The site on Nodulation protein N poses a problem of mixed chemistry: a binder has to cover aromatic and aliphatic side chains while accommodating the glutamines and lysine among them. The starting binder is a helical miniprotein of 88 residues.

Target sequence: MMKVINPSEIDSVIGTEVGVSDWVLIDQDRINKFADATMDHQFIHVDPEQATPVFGSTIAHGFLSLSLVAGIPFDQEIGLVLEGTKMGLNYGLDKVRFLSPVPVDSEVRIRMKCIDISEKNPGQYLAKTEVTMEIKGIEKPAFVAETLSMFVL

Starting binder: SSYEDLSEEEKEENRKALIELQAYVYNTLVAKGNDNAYFYALAIAEAIEQGYTVEEAEEEAIRLAEEEEDEEFLEALEEFFDELEKSR

A model of the two together, with the target as the first chain:
């Protein structure tokens, strides 16, 4: 669930960590389904015989990892929403950098930091969040991204 | 010559060599702590999917290493291709 804040609280959350997701398993079945959905069957994702000499396993698509941000589960509050929001929109991304391969059967999670929340137009707030995807047991993250959410009050 | 002019056996040998290049580059650069190792490995994967010959992949990888000013990547490429020449 997202933490509800009112506009007077915005300054207090900028620069803070706003949540950490549950761990999610990335198995070969998930990778294969994503390959089918995106028509991206590059051998590094779907062919263990050819991928293993390179990476030690098949690896997830970078975009599979990024796409999980929208639906990754939480046991606790993660992310922010402004009190009174009538509509929250996936507005886009400013930056994405894919940093590490995600080996098959890895567990991943996201860590979120509020970068900014600003009123773009009356009653329309643009929230920028730094999202880091961690891979269990690997120090370097899978990706770092800046996501944009629009809250329409 | 272009990839399309290769026999099926030559295409298989070409693909195998490029996968070996990819493995060498990725694992050598990871061992050196090079933060771009993954990026270069993905670029080589794309060249394989597009049907580059070994010669075309060599040219493009060297160009990329020079553009990135990445001496570690350039060294890994030179090491791999020097060994490939010796195995002829």
């Amino acid at each position: 669930m997202m933490k509800v804040i009112n506009p007077s609280e915005i300054d207090s959350v900028i620069g803070t960590e706003v949540g950490v997701s549950d761990w999610v398993l990335i198995d070969q079945d998930r990778i294969n389904k994503f390959a089918d959905a995106t028509m991206d069957h590059q051998f590094i994702h779907v062919d263990p015989e050819q991928a293993t000499p390179v990476f030690g396993s098949t690896i997830a698509h970078g975009f599979l990892s990024l796409s999980l941000v929208a639906g990754i589960p939480f046991d606790q509050e993660i992310g922010l929403v402004l009190e009174g929001t009538k509509m929250g929109l996936n507005y886009g991304l400013d930056k994405v950098r894919f940093l590490s391969p995600v080996p098959v059967d890895s567990e991943v999670r996201i860590r979120m930091k509020c970068i900014d929340i600003s009123e773009k137009n009356p009653g329309q707030y643009l929230a920028k969040t730094e999202v880091t995807m961690e891979i269990k047991g690997i120090e370097k993250p899978a990706f770092v991204a800046e996501t944009l959410s629009m809250f329409v009050l | 010559s272009s990839y399309e002019d290769l026999s099926e056996e030559e295409k298989e040998e070409n693909r195998k060599a490029l996968i070996e290049l990819q493995a060498y580059v990725y694992n050598t650069l990871v061992a050196k702590g090079n933060d771009n190792a993954y990026f270069y490995a993905l670029a080589i994967a794309e060249a394989i999917e597009q049907g580059y010959t070994v010669e075309e992949a060599e040219e493009e990888a060297i160009r990329l290493a020079e553009e990135e000013e990445d001496e570690e990547f350039l060294e890994a490429l030179e090491e791999f291709f020097d060994e490939l020449e010796k195995s002829r």

The binder's first helix lies against target Phe43, Gln50, Val54 and Phe55. Its second helix meets target Gln42 to Ile44, Phe55 and Phe98 to Pro101, and the loop between these helices reaches target Lys140. All structures and effects reported here are computed, not measured. Each mutant is built on and compared with the reference, the best design up to that point.

## Mutant 1: Ala23 and Asn27

Glycine goes in place of Ala23, which rests on target Val54, and lysine in place of Asn27, which hydrogen-bonds to that valine's backbone. The pair is predicted to be damaging. Gly23 only grazes Val54, Lys27 bonds to the backbone of target Pro53 instead, and binder Tyr26 gains target Pro101. A looser hold on Val54 may be responsible.

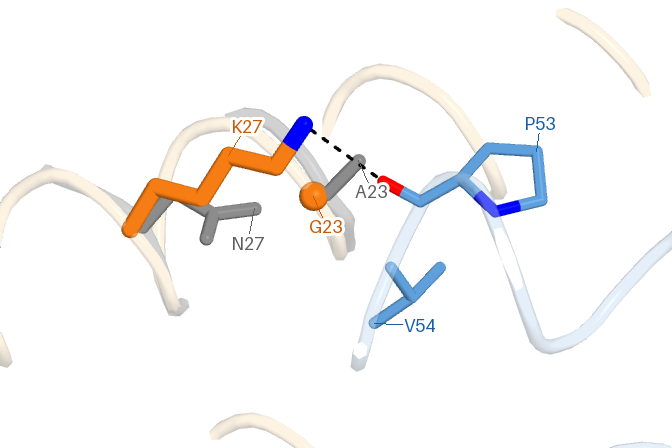
Mutations to Gly23 and Lys27 near Pro53 and Val54, with old side chains gray, new ones orange and target residues blue. Dashes in these pictures mark polar contacts in a single prediction; a bond that most other predictions lack is treated as absent in the text.

## Mutant 2: Tyr38 and Glu46

In the second helix, histidine is in place of Tyr38, which lies along target Phe98 to Pro101, and aspartate in place of Glu46, which hydrogen-bonds to target Gln42. A large loss is predicted. His38 misses Leu99 and Asp46 hardly reaches Gln42. Binder Ile19 also leaves target Phe43, and binder Asp35 loses its backbone bond to Lys140. Both replacements may be too short.

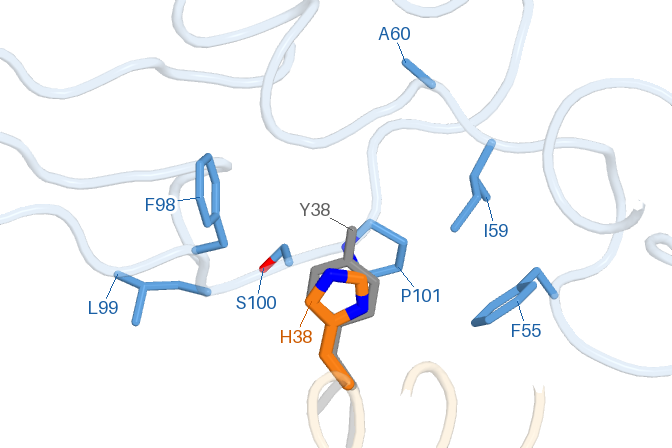
Histidine in place of Tyr38, with target Phe55, Ile59, Ala60 and Phe98 to Pro101.

## Mutant 3: Glu4

Aspartate stands in place of Glu4, a loop residue with no lasting target contact. The mutation is predicted to be tolerated. Asp4 also stays clear of the target and preserves the charge.

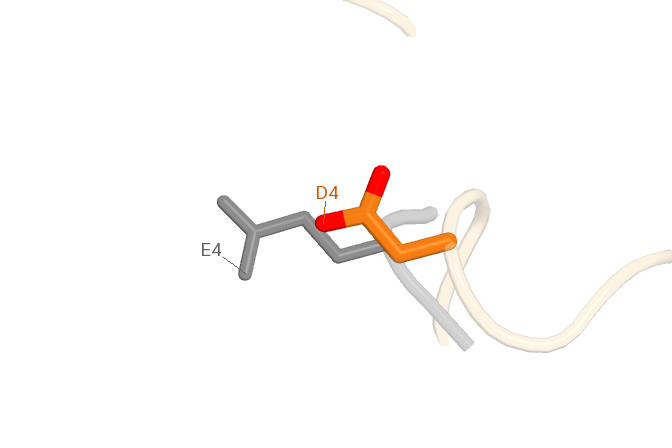
Aspartate in place of Glu4, with no target residue near enough to draw.

## Mutant 4: Phe73

This mutant has alanine in place of Phe73, in the fourth helix and off the interface. The result is a predicted loss. Ala73 makes no stable target contact either, so contacts offer no explanation; the ring may support the binder's own fold.

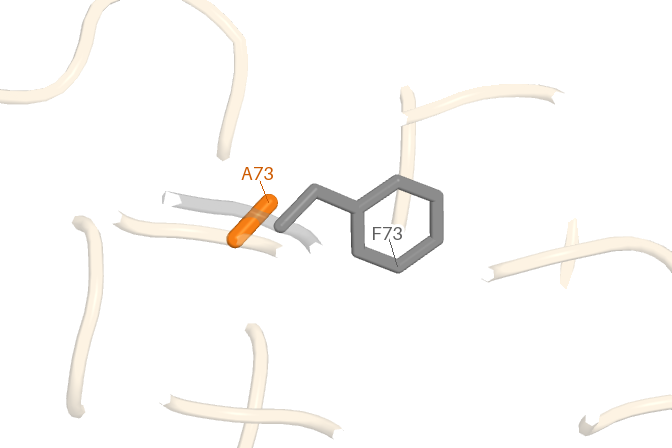
Alanine in place of Phe73, with no target residue in range.

## Mutant 5: Tyr26 and Glu46

Valine is in place of Tyr26, which covers target Val54 and Phe55, and glutamine in place of Glu46, the partner of target Gln42. Together they are predicted to be severely damaging, and the binder cannot be placed reliably. Valine may cover too little hydrophobic surface, though the lost charge could also matter.

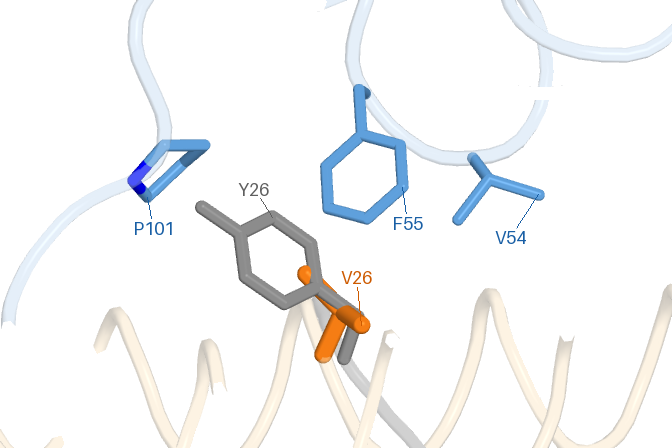
Valine in place of Tyr26, with target Val54, Phe55 and Pro101.

## Mutant 6: Asp35 and Glu49

Alanine goes in place of Asp35, which holds target Lys140 by a salt bridge and a backbone hydrogen bond, and leucine in place of Glu49, which leans on target Gln42. The predicted loss is large, and no dependable binding arrangement emerges. Alanine cannot form the salt bridge, a plausible cause that is not separable from the leucine's effect.

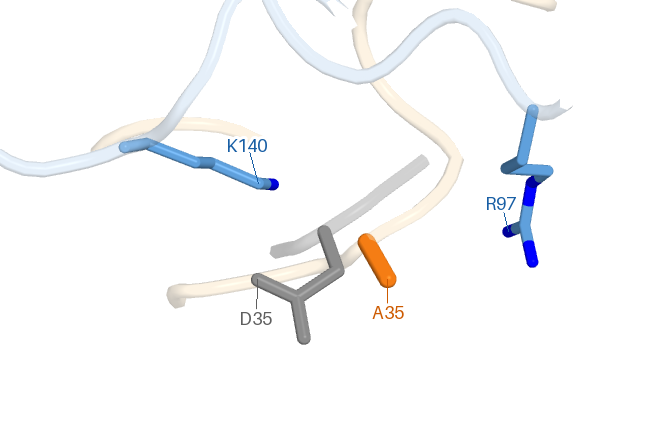
Alanine in place of Asp35, with target Arg97 and Lys140.

## Mutant 7: Gln50

Asparagine is in place of the binder's own Gln50, a second-helix residue that does not consistently touch the target. The prediction is essentially unchanged. Asn50 keeps the amide and likewise stays out of the interface.

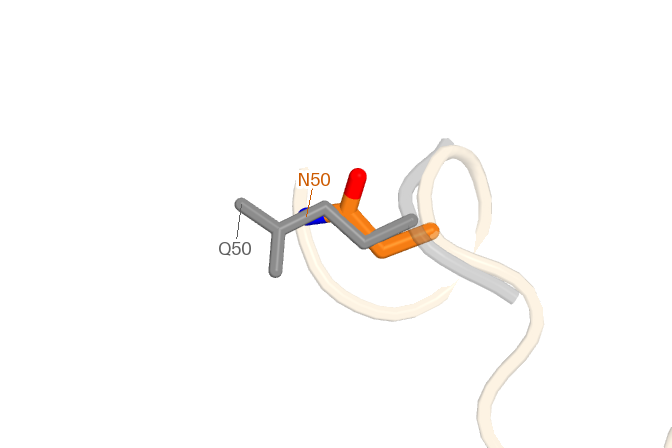
Asparagine in place of binder Gln50, with no target residue close enough to show.

## Mutant 8: Tyr38

Arginine alone goes in place of Tyr38, the ring lying against target Phe98 to Pro101. This is predicted to be highly damaging, leaving the binder's position uncertain. A flexible, charged side chain is probably a poor substitute for a flat ring on this largely nonpolar patch.

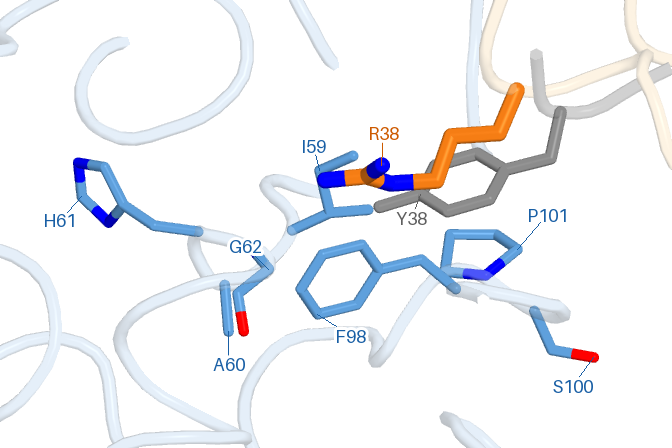
Arginine in place of Tyr38, with target Ile59 to Gly62, Phe98, Ser100 and Pro101.

## Mutant 9: Asn36 and Ala41

Aspartate is in place of Asn36, which has no regular target partner, and lysine in place of Ala41, which sits against target Phe55. A large predicted loss follows, without a trustworthy model of the complex. Lysine may crowd Phe55, although the aspartate could contribute.

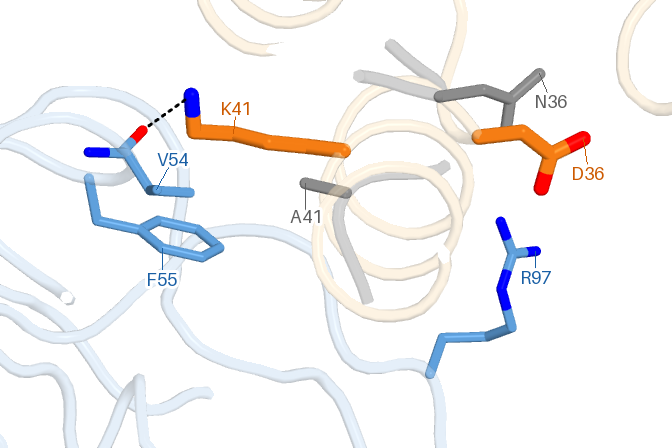
Mutations to Asp36 and Lys41, with target Val54, Phe55 and Arg97.

## Mutant 10: Gln22

Alanine goes in place of Gln22, a first-helix residue resting on target Val54. The mutation is predicted to be advantageous, and this mutant becomes the reference. Ala22 still touches Val54, while binder Tyr38 gains target Phe55 and binder Ala45 gains target Phe43. Binder Ile19 leaves Phe43, and binder Ala23 and Asn27 lose their hold on Val54. The smaller side chain may let the binder settle in a way that suits its second helix.

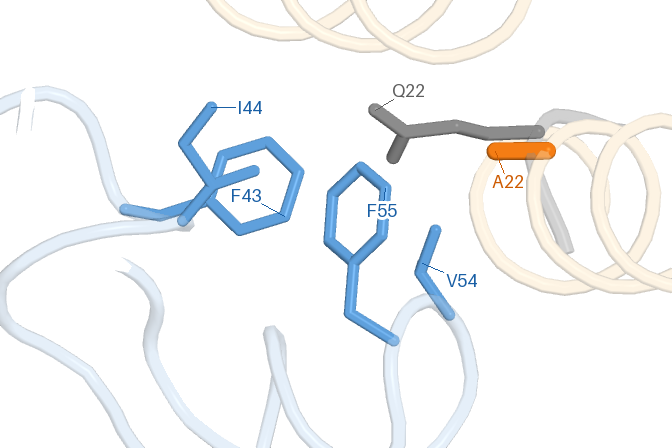
Alanine in place of Gln22, with target Phe43, Ile44, Val54 and Phe55.

## Mutant 11: Ala45

Glutamate is in place of Ala45, which now sits on target Phe43. The prediction is a loss. Glu45 touches target Gln42, Phe43 and Ile44, but binder Glu46 loses its hydrogen bond to Gln42. The added contact probably fails to repay the cost of a charge beside hydrophobic residues.

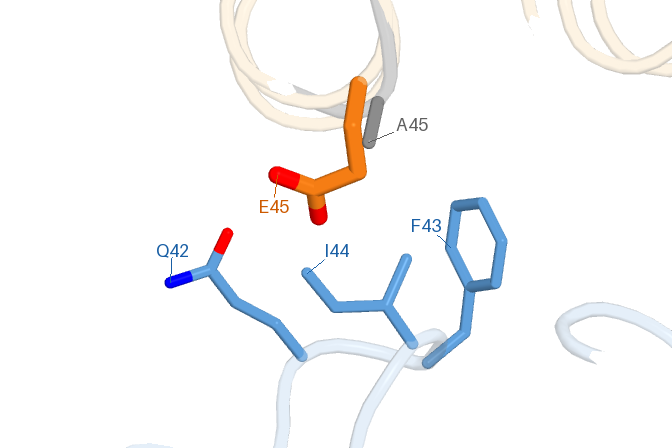
Glutamate in place of Ala45, with target Gln42, Phe43 and Ile44.

## Mutant 12: Asn27 and Glu49

Lysine goes in place of Asn27, which now only brushes target Pro53 and Val54, and glutamine in place of Glu49, which lies against target Gln42. The pair is predicted to be tolerated. Lys27 has no persistent contact, and Gln49 stays on Gln42. Position 27 apparently has little left to lose, and position 49 seems not to need its charge.

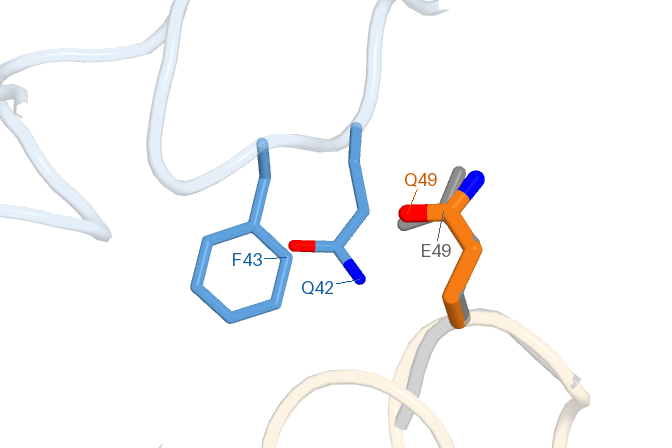
Glutamine in place of Glu49, with target Gln42 and Phe43.

## Mutant 13: Tyr38

Asparagine is in place of Tyr38, which now spans target Phe55 and Phe98 to Pro101. The mutation is predicted to be very damaging. Asn38 retains only Pro101, suggesting that a small amide cannot fill the ring's space.

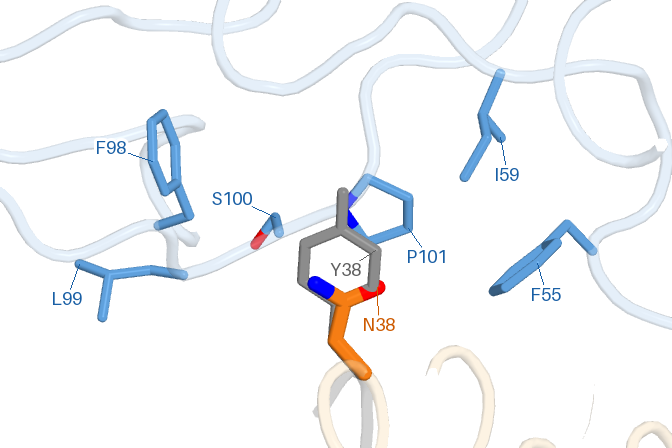
Asparagine in place of Tyr38, with target Phe55, Ile59 and Phe98 to Pro101.

## Mutant 14: Tyr38 and Ala41

Leucine goes in place of Tyr38 and glutamate in place of Ala41. Both original residues touch target Phe55, and the tyrosine also covers Phe98 to Pro101. The predicted loss is large, with no reliable placement of the binder. Leucine lacks the ring and glutamate brings charge toward Phe55; either could be responsible.

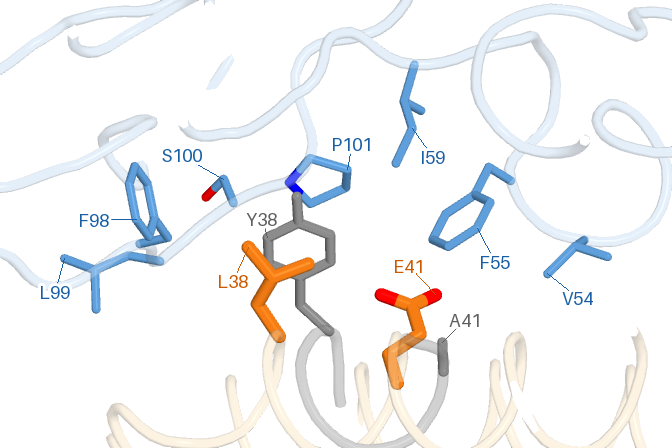
Mutations to Leu38 and Glu41, with target Val54, Phe55, Ile59 and Phe98 to Pro101.

## Mutant 15: Ile48

Glutamate stands in place of Ile48, which presses on target Phe43. A heavy loss is predicted. Glu48 makes no lasting contact, and binder Glu46 and Glu49 both release target Gln42, although binder Ile19 and Ala23 regain Phe43 and Val54, respectively. The isoleucine probably anchors this end of the second helix.

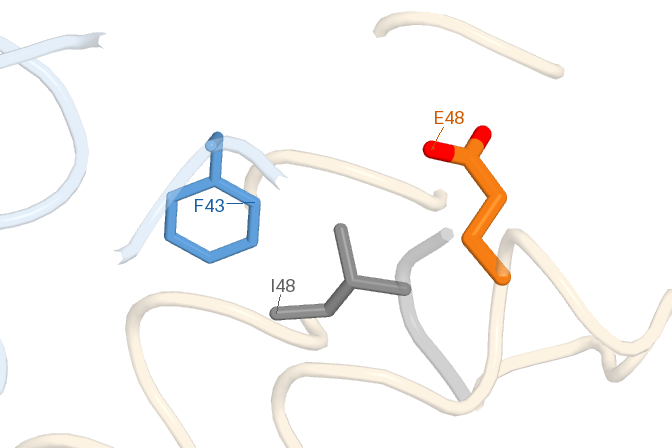
Glutamate in place of Ile48, with target Phe43.

## Mutant 16: Ala23 and Gly51

Glycine is in place of Ala23, which now just skims target Pro53 and Val54, and asparagine in place of Gly51, a loop residue off the interface. The combination gives a predicted gain and becomes the reference. Gly23 skims the same residues and Asn51 remains out of contact, so the contacts explain little and neither mutation can take sole credit.

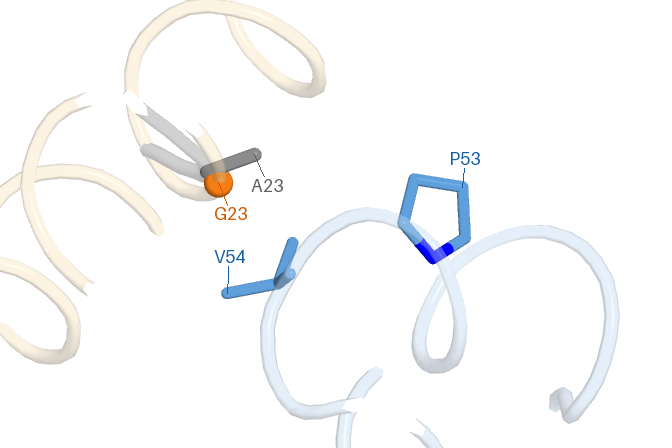
Glycine in place of Ala23, with target Pro53 and Val54.

## What the target wants

The best design overall is mutant 16, which carries Ala22, Gly23 and Asn51. Its modelled interface is confident, and its predicted gain over the start is large.

Final binder: SSYEDLSEEEKEENRKALIELAGYVYNTLVAKGNDNAYFYALAIAEAIEQNYTVEEAEEEAIRLAEEEEDEEFLEALEEFFDELEKSR

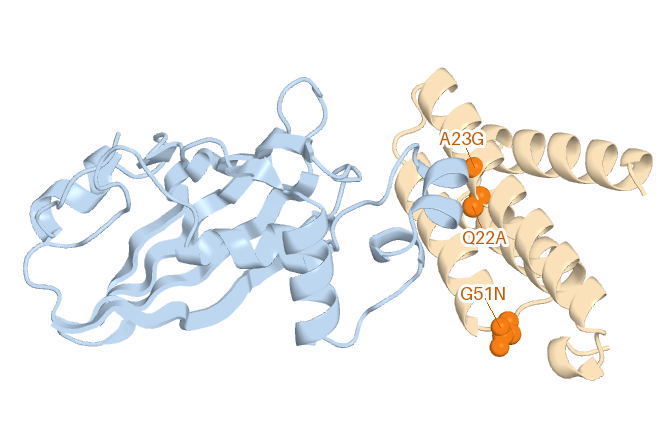
The final complex, with the target pale blue, the binder pale orange and side chains that differ from the start as orange spheres.

The predictions favor tyrosine at binder position 38, where it finally covers target Phe55, Ile59 and Phe98 to Pro101; every mutant that replaces it fares much worse. They also favor hydrophobic Ile48 and small Ala45 against target Phe43, and alanine over glutamine at position 22 against target Val54. In the final model, binder Ile19 adds packing on target Gln50 and Pro53.

Evidence from paired mutations is less certain, but supports keeping aromatic Tyr26 and small Ala41 against target Phe55, Asp35 opposite target Lys140, and Glu46 within reach of target Gln42. Binder position 49 accepts glutamate or glutamine beside Gln42. The changes to avoid are charged side chains facing the target's phenylalanines, smaller replacements for the interface tyrosines, and trimming binder Phe73, which appears to matter without touching the target.